The target was an NADPH-dependent FMN reductase from Thermotogales.

Target sequence: MKSIVIFYSLDGHTKFVAELLAQELTADLVELELVKPFPMKGFKKYFWCGKSSVFREKPALKTKIPNLQEYDLIVIGTPVWAGNCASPINTLLSIMSNEQKLQGKKVGIVVTNGGGTIKRCVKQIKEALQNNEFLEPLHFVNPSKEDKDEIIKKIREWVQAVN

Starting minibinder sequence: DEEDDFSEEEFEEMVEFVEAMLEQLEEDGNERVEAMRRRFRRVMREGGRADAQRYLMALIMYLFFDYQ

Predicted complex (target, then binder):
């Protein structure tokens, strides 16, 4: 099974779990980078990140997205921003659905947050990529504060269910 | 500092952002949204500009992390 993990991470939390998951899947790993990065601290971080996600903005990506038709499993990794997927994911989803017209793929979703619901975020991804098969979402609350071995155990269980 | 220098336009953007977040909570069936709307409206109506801005900033931060 040829697999890829594509993710966005502002604070490194999503990157941490995405790297571990890619390792367990022996997957290609792609980090989304913006042409214009978001602020990393202060109120501006919450305002600009939150506004971009709530208003469903599609910021320009510096990252080139590979031809995803070559993969059997595509995993999308995102933090939750104000209940939504991070806005760079909106741009990725548009590329996947409108430019590459992906269908018939297995799609995984990895979500990190501070403790709220992931339902809206997951729904946004599923609605953008409707003609694909979705695996159970993989959710981590504050993964940087958890025991790494417990995170790896959860990832391995999820990977076994894929196969 | 950046938080102390919000223009009238930036203040209005914060209001629009809060309104959009409250609409999302309502769509999602959040049971606390009506109480949040009442407090938001009261602060906007009765608060001075500085108090209203402080409230908006706190609410934006709260909803960013604790969206339920």
């Amino acid at each position: 099974m040829k697999s890829i993990v594509i993710f966005y991470s502002l604070d490194g939390h999503t990157k941490f779990v995405a790297e571990l998951l890619a390792q367990e899947l022996t997957a290609d790993l792609v980090e989304l980078e913006l042409v214009k990065p978001f602020p990393m601290k202060g109120f501006k971080k919450y305002f600009w990140c939150g506004k971009s996600s709530v208003f469903r903005e599609k910021p320009a990506l510096k990252t080139k997205i590979p031809n995803l038709q070559e993969y059997d499993l595509i995993v999308i990794g995102t933090p939750v921003w104000a209940g939504n997927c991070a806005s760079p994911i909106n741009t990725l989803l548009s590329i996947m659905s409108n430019e590459q017209k992906l269908q018939g793929k297995k799609v995984g979703i990895v979500v990190t947050n501070g403790g709220g619901t992931i339902k809206r975020c997951v729904k946004q991804i599923k609605e953008a990529l409707q003609n694909n098969e979705f695996l159970e979402p993989l959710h981590f609350v504050n993964p940087s504060k958890e025991d790494k071995d417990e995170i790896i155990k959860k990832i391995r269980e999820w990977v076994q269910a894929v196969n | 500092d950046e938080e102390d220098d919000f223009s009238e336009e930036e203040f209005e953007e914060m209001v629009e952002f809060v309104e959009a977040m409250l609409e999302q909570l309502e769509e999602d069936g959040n049971e606390r949204v009506e109480a949040m709307r009442r407090r938001f409206r009261r602060v906007m109506r009765e608060g001075g500009r500085a108090d209203a801005q402080r409230y908006l900033m706190a609410l934006i931060m709260y909803l960013f992390f604790d969206y339920q």

All structures were generated by modelling, and all effects on binding were predicted from them rather than measured.

The first mutant changed binder methionine 61, which lay against the target's Phe43 and Tyr46, to isoleucine. The swap likely favored complex formation, and this mutant replaced the starting design as the reference, the best design so far. Ile61 kept the same partners, so its stiffer, branched side chain may simply have fitted these rings better.

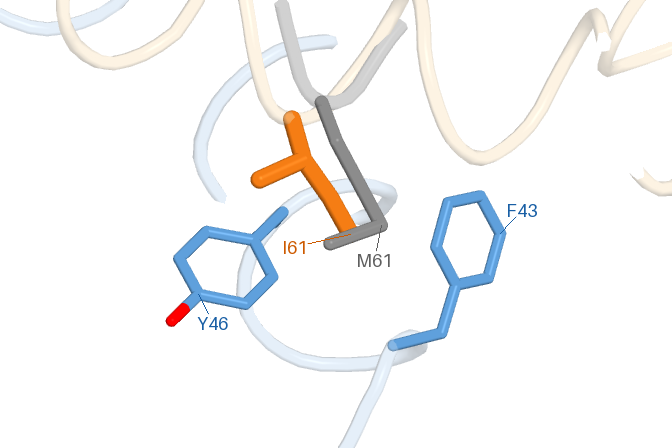
Methionine 61 to isoleucine beside target Phe43 and Tyr46, with the old side chain gray, the new one orange and target residues blue. The close-ups each come from a single predicted structure, whose polar contacts are dashed; only those that persist from model to model count as bonds in the text.

Next came phenylalanine 17 to tyrosine, methionine 21 to leucine and tyrosine 67 to proline. On the target, the first had covered Phe47, Gly50, Lys51 and Val54, the second had grazed Val54 and Ala82, and the third had met Ala82, Gly83 and Thr117. The mutant was predicted to engage the target more strongly and became the reference. Binder Tyr17 additionally reached target Phe55, Leu21 changed little, and Pro67 kept only target Ala82. The extended aromatic contact may have helped, although no swap was isolated.

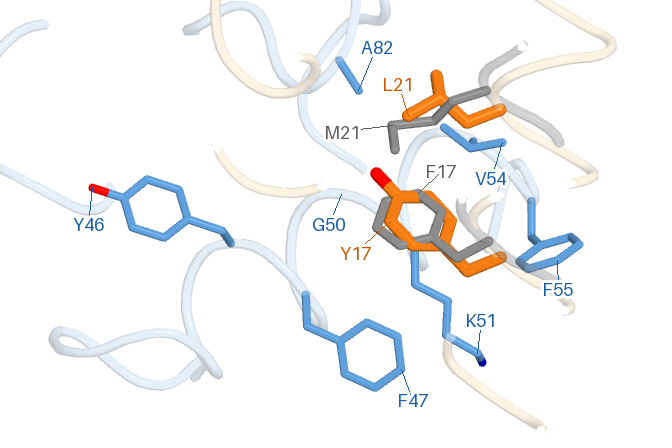
Phenylalanine 17 to tyrosine and methionine 21 to leucine, with target Phe47, Lys51, Val54, Phe55 and Ala82.

Glutamate 2 to asparagine, glutamine 24 to glutamate and phenylalanine 64 to methionine were combined. Binder Glu2 had brushed target Phe43. Gln24 had hydrogen-bonded to the target's Asn84 and Ala82 backbone and leaned on its Arg120, while Phe64 had nestled among its Tyr46, Cys49, Gly50 and Trp81. With these swaps, binding would probably be compromised. Binder Glu24 formed salt bridges with target Arg56 and Arg120, but binder Glu27 lost its own to Arg120. Positions 24 and 64 both gave up hydrogen bonds to the target's Ala82 backbone, possibly outweighing the new charge pairs.

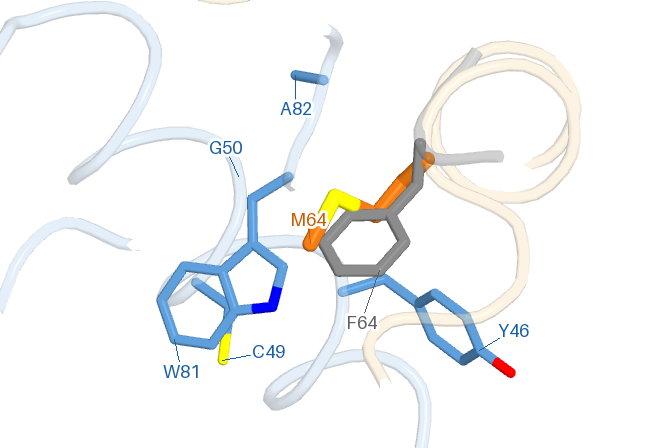
Phenylalanine 64 to methionine among target Tyr46, Cys49, Gly50, Trp81 and Ala82.

Another mutant carried leucine 21 to histidine, arginine 41 to leucine and phenylalanine 65 to asparagine. Leu21 had skimmed target Val54 and Ala82, Arg41 had no lasting partner, and Phe65 had rested on target Tyr46. Predicted affinity roughly matched the reference, which was retained. Binder His21 hydrogen-bonded to the target's Ala82 backbone, and Asn65 to that of its Gly114 and Gly115. These gains may have been offset by lost packing on target Tyr46 and Phe55.

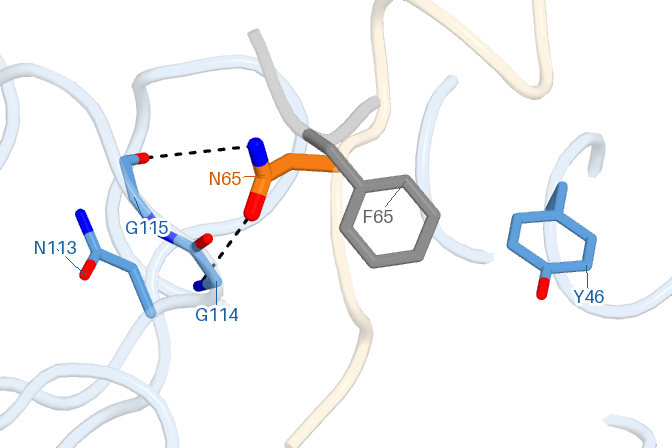
Phenylalanine 65 to asparagine, with target Tyr46, Asn113, Gly114 and Gly115.

Phenylalanine 6 to glutamine and methionine 14 to glutamate accompanied glutamine 24 to asparagine. Phe6 and Met14 had both touched target Phe43, Met14 also Phe47, and Gln24 had bonded to target Ala82 and Asn84. In the model, the swaps rendered the binder far less potent at binding. Both Phe43 contacts vanished, and the shorter Asn24 missed the former hydrogen bonds. Polar side chains probably suited the target's exposed rings poorly.

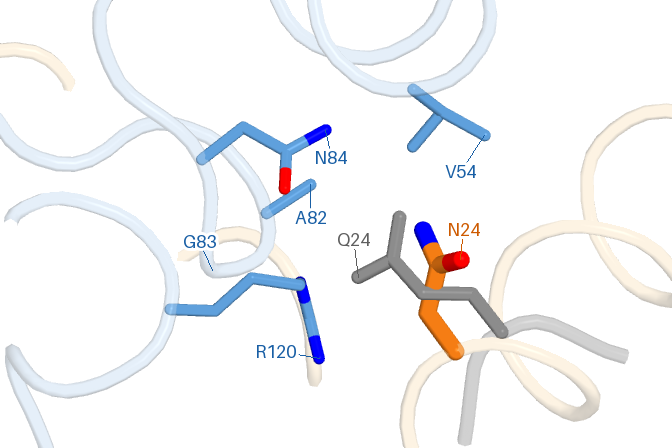
Glutamine 24 to asparagine, with target Ala82, Asn84 and Arg120.

Glutamate 16 to lysine, leucine 21 to isoleucine and glutamate 27 to aspartate altered, respectively, light contacts with target Phe55 and with Val54 and Ala82, and a salt bridge to target Arg120. For predicted binding, the combination was detrimental. Binder Ile21 packed more closely, but Asp27 and the neighboring Asp28 both lost target Arg120. The shorter acid may have lacked the necessary reach.

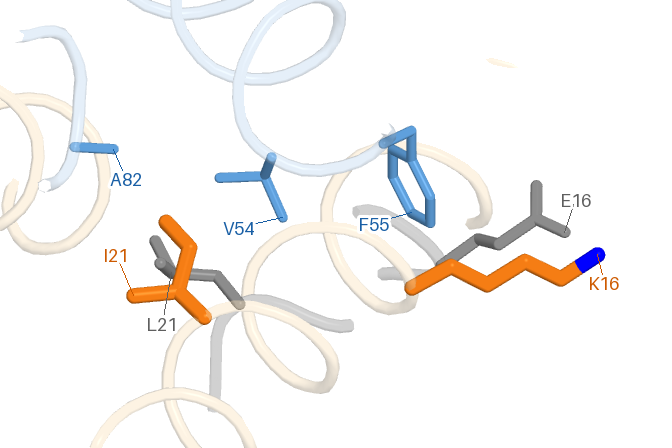
Leucine 21 to isoleucine and glutamate 16 to lysine, with target Val54, Phe55 and Ala82.

Glutamate 2 to tyrosine was tested alone, at a loop position that had only brushed target Phe43. It likely left complex formation unaffected, and the reference stood. Tyr2 found no stable partner, suggesting that this end of the binder mattered little.

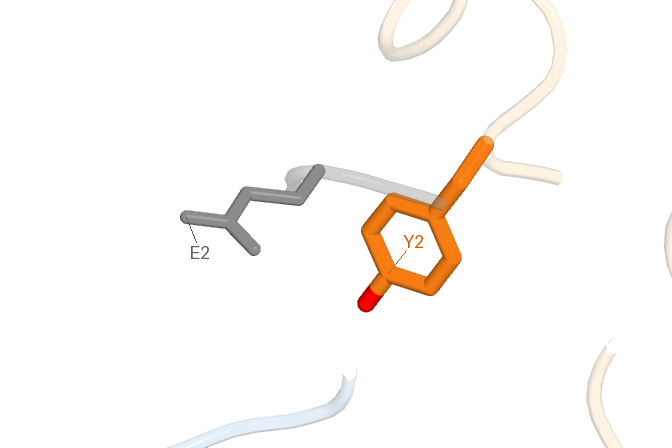
Glutamate 2 to tyrosine, with the old binder overlaid on the new pose and no target residue near enough to draw.

Phenylalanine 6 to isoleucine, leucine 21 to methionine and phenylalanine 65 to asparagine involved residues facing target Phe43, Val54 and Ala82, and Tyr46, respectively. This mutant was computed to engage the target about as strongly as the reference and was not kept. Binder Ile6 preserved the Phe43 contact, so an aliphatic side chain apparently sufficed, and Asn65 again traded target Tyr46 for the Gly114 backbone.

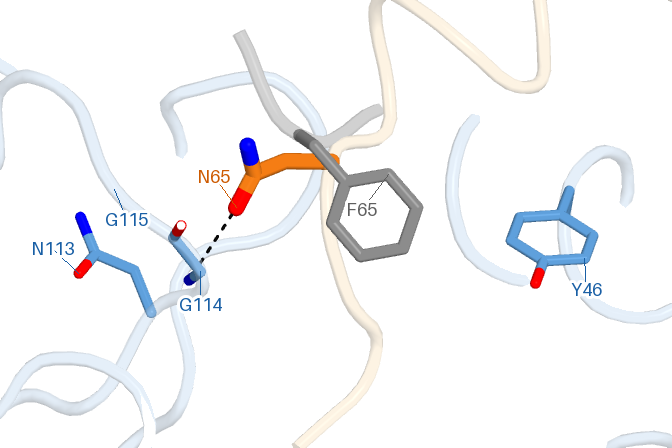
Phenylalanine 65 to asparagine, with target Tyr46, Asn113, Gly114 and Gly115.

Glutamate 2 to glutamine was joined by leucine 21 to tyrosine and glutamine 24 to tyrosine. Glu2 and Leu21 had made only glancing contacts, whereas Gln24 had bonded to target Ala82 and Asn84. Binding would probably be impaired by these swaps. The new tyrosines hydrogen-bonded to the target backbone at Ala82 and Val54, but the bond to its Asn84 and the salt bridge from binder Glu27 disappeared. The bulky rings may have disrupted this polar network.

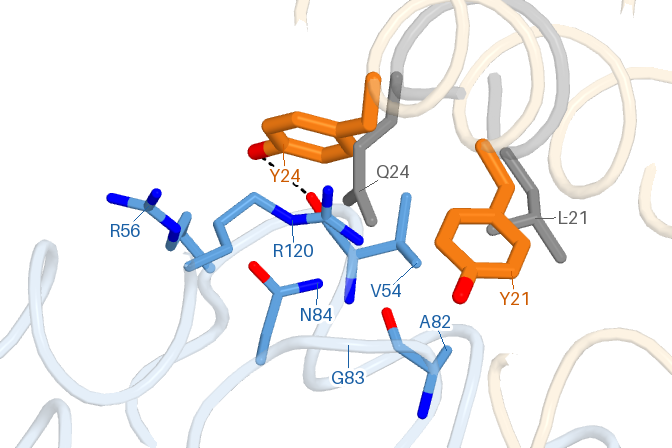
Glutamine 24 and leucine 21, each to tyrosine, with target Val54, Ala82, Asn84 and Arg120.

Valine 15 to isoleucine, methionine 57 to lysine and proline 67 to tyrosine followed. Val15 had no steady partner, Met57 had touched target Phe43, and Pro67 target Ala82. Modelled affinity was level with the reference, which stayed. Binder Lys57 still lay on Phe43, presumably through its hydrocarbon stem. Tyr67 regained target Gly83 and Thr117 without evident benefit.

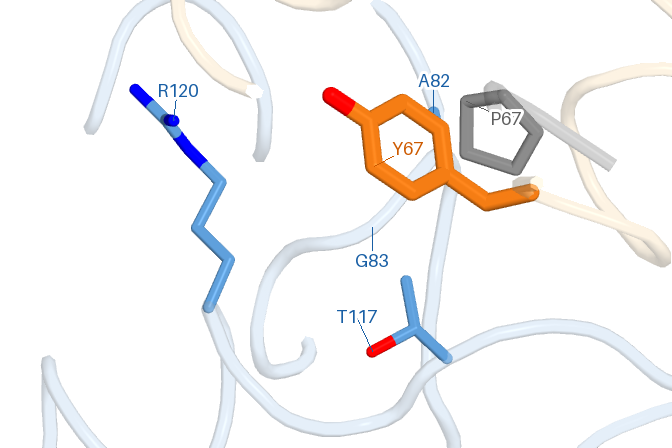
Proline 67 to tyrosine, with target Ala82, Gly83 and Thr117.

Tyrosine 17 to lysine replaced the ring spanning target Phe47, Gly50, Lys51, Val54 and Phe55. This single swap was predicted to make the binder far less potent, and no reliable complex emerged. A flexible cation probably could not cover the flat surface over target Gly50 and may have been repelled by its Lys51.

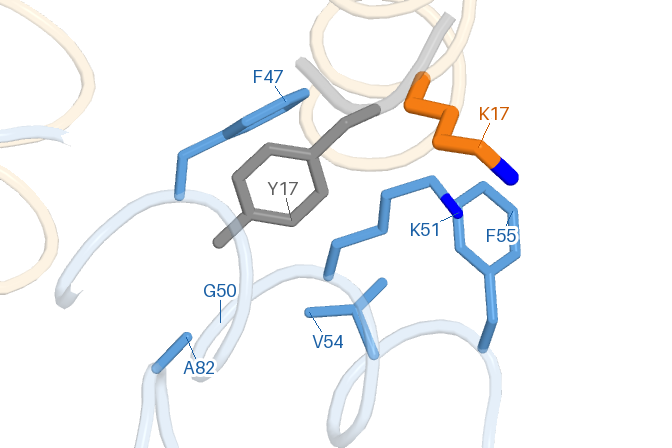
Tyrosine 17 to lysine, overlaid on the earlier pose, with target Phe47, Gly50, Lys51, Val54 and Phe55.

Methionine 14 to arginine, tyrosine 17 to histidine and phenylalanine 65 to leucine changed residues that together covered the target's helical face from Phe43 to Phe55. As far as predicted binding went, the set was severely detrimental. The model again could not place the binder with confidence. Polarity at 14 and 17 seemed the likelier cause, since other mutants tolerated losing Phe65.

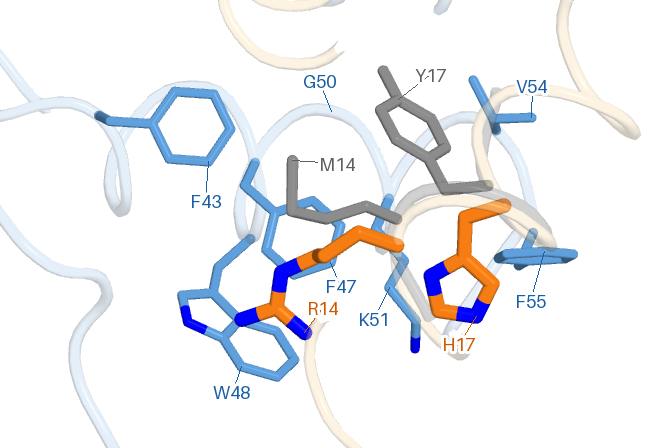
Tyrosine 17 to histidine and methionine 14 to arginine, overlaid on the earlier pose, with target Phe43, Phe47, Gly50 and Val54.

Methionine 14 to glutamine, glutamate 16 to proline and aspartate 28 to proline affected contacts with target Phe43 and Phe47, Phe55, and Arg120, respectively. The swaps likely disfavored complex formation strongly. The binder shifted, its Gln14 lost target Phe43, and the salt bridges to target Arg120 broke. Prolines, which cannot donate a backbone hydrogen bond, may also have distorted the first helix.

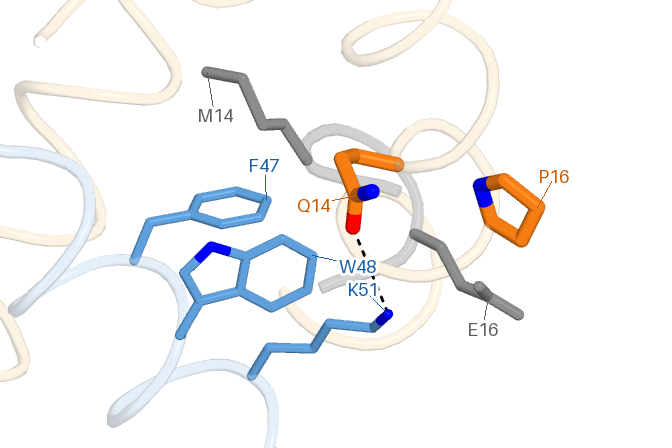
Methionine 14 to glutamine and glutamate 16 to proline, with the old binder overlaid on the new pose beside target Phe47, Trp48 and Lys51.

Glutamate 16 to glutamine, phenylalanine 65 to alanine and aspartate 66 to asparagine were made together. Glu16 had grazed target Phe55, Phe65 had lain on target Tyr46, and Asp66 had no steady partner. The mutant was expected to bind as strongly as the reference and did not replace it. Binder Ala65 merely brushed target Gly115, suggesting that the ring was dispensable.

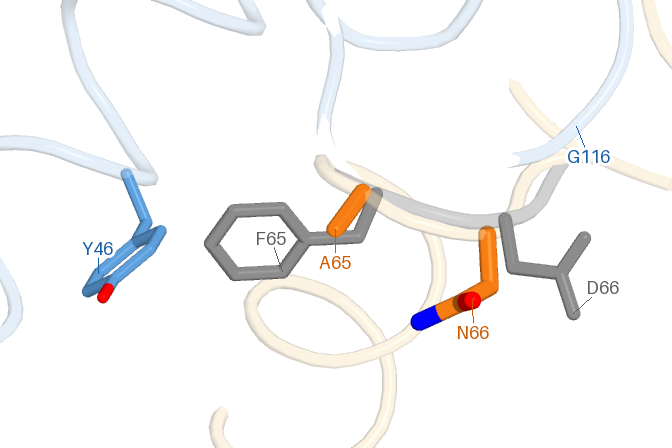
Phenylalanine 65 to alanine and aspartate 66 to asparagine, with target Tyr46 and Gly116.

Glutamate 13 to leucine was combined with glutamate 34 to proline and methionine 57 to lysine. Glu13 had scarcely reached target Phe47 and Trp48, Glu34 had no lasting contact, and Met57 had met target Phe43. Binding would probably be improved, and all three swaps entered the reference. Binder Leu13 settled against target Phe47, Trp48 and Lys51, while Glu16 and Leu21 drew closer to target Phe55 and Ala82. Pro34 made no steady contact and Lys57 had appeared in a neutral mutant, so hydrophobic packing by Leu13 was the likeliest, though unproven, explanation.

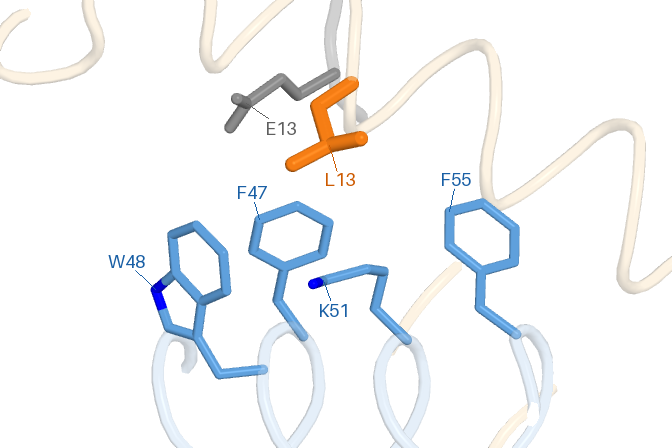
Glutamate 13 to leucine, with target Phe47, Trp48, Lys51 and Phe55.

Leucine 13 to phenylalanine, glutamate 16 to methionine and aspartate 66 to histidine followed. Leu13 and Glu16 held the contacts just described, and Asp66 had skimmed target Gly116 and Thr117. Computed affinity fell far below the reference. Binder Phe13 kept only target Phe47, while Met16 and His66 lost their partners. The rigid ring may have fitted less well than leucine beside target Trp48.

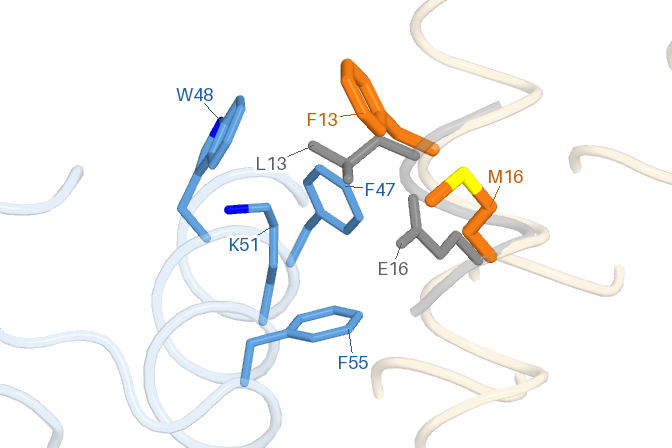
Leucine 13 to phenylalanine and glutamate 16 to methionine, with target Phe47, Trp48, Lys51 and Phe55.

Leucine 25 to methionine, glycine 48 to threonine and tyrosine 62 to leucine involved binder residues without stable target contacts. They left the binder neither more nor less potent in the prediction and were not retained. The new side chains likewise stayed clear of the target, which probably explained the tolerance.

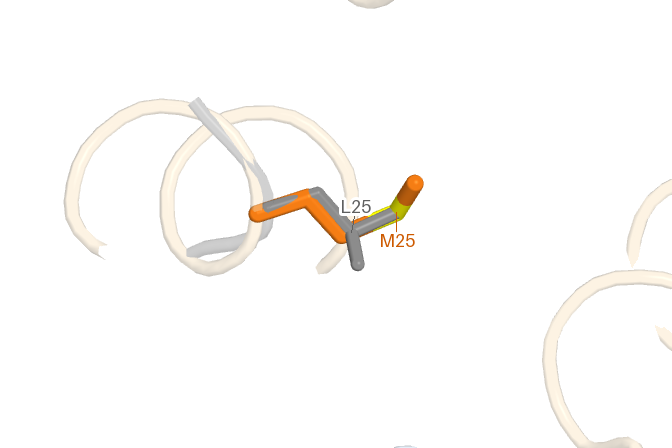
Leucine 25 to methionine, with no target residue near enough to draw.

Phenylalanine 64 to valine replaced the residue lodged among target Tyr46, Cys49, Gly50 and Trp81 and bonded through its backbone to target Ala82. For modelled binding, the swap was detrimental. Val64 touched only Tyr46 and Ala82 and lost the hydrogen bond. It was probably too small for the pocket, and the earlier methionine result suggested that ring shape also mattered.

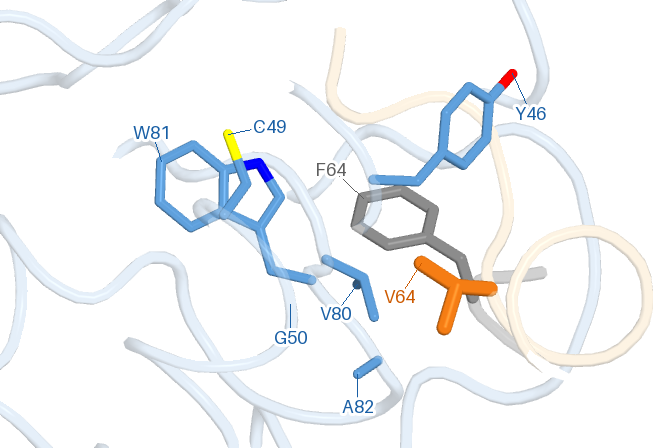
Phenylalanine 64 to valine among target Tyr46, Cys49, Gly50, Trp81 and Ala82.

The best design carried Leu13, Tyr17, Leu21, Pro34, Lys57, Ile61 and Pro67. It was predicted to bind far better than the starting design, with a confidently modelled interface.

Final sequence: DEEDDFSEEEFELMVEYVEALLEQLEEDGNERVPAMRRRFRRVMREGGRADAQRYLKALIIYLFFDPQ

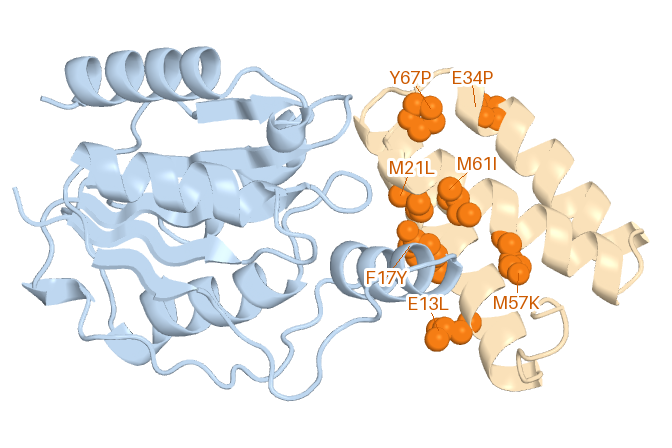
The final complex, with the target pale blue, the binder pale orange and side chains differing from the start as orange spheres.

Overall, the predictions favored hydrophobic cover of the target's Phe43, Tyr46, Phe47 and Trp48, supplied by binder Phe6, Leu13, Met14, Ile60 and Ile61. They favored large aromatic side chains at binder position 17, over target Gly50, and at 64, beside target Trp81. At the polar edge, they preferred binder Gln24 for target Ala82 and Asn84, with Glu27 and Asp28 pairing with target Arg120. Binder positions 2, 21, 57, 65 and 67 appeared permissive, and extra hydrogen bonds there brought no evident gain. The predictions argued against lysine at 17 and valine at 64 and, less directly, against polar residues at 14, phenylalanine at 13, replacing Gln24, shortening Glu27 and placing prolines in the first helix.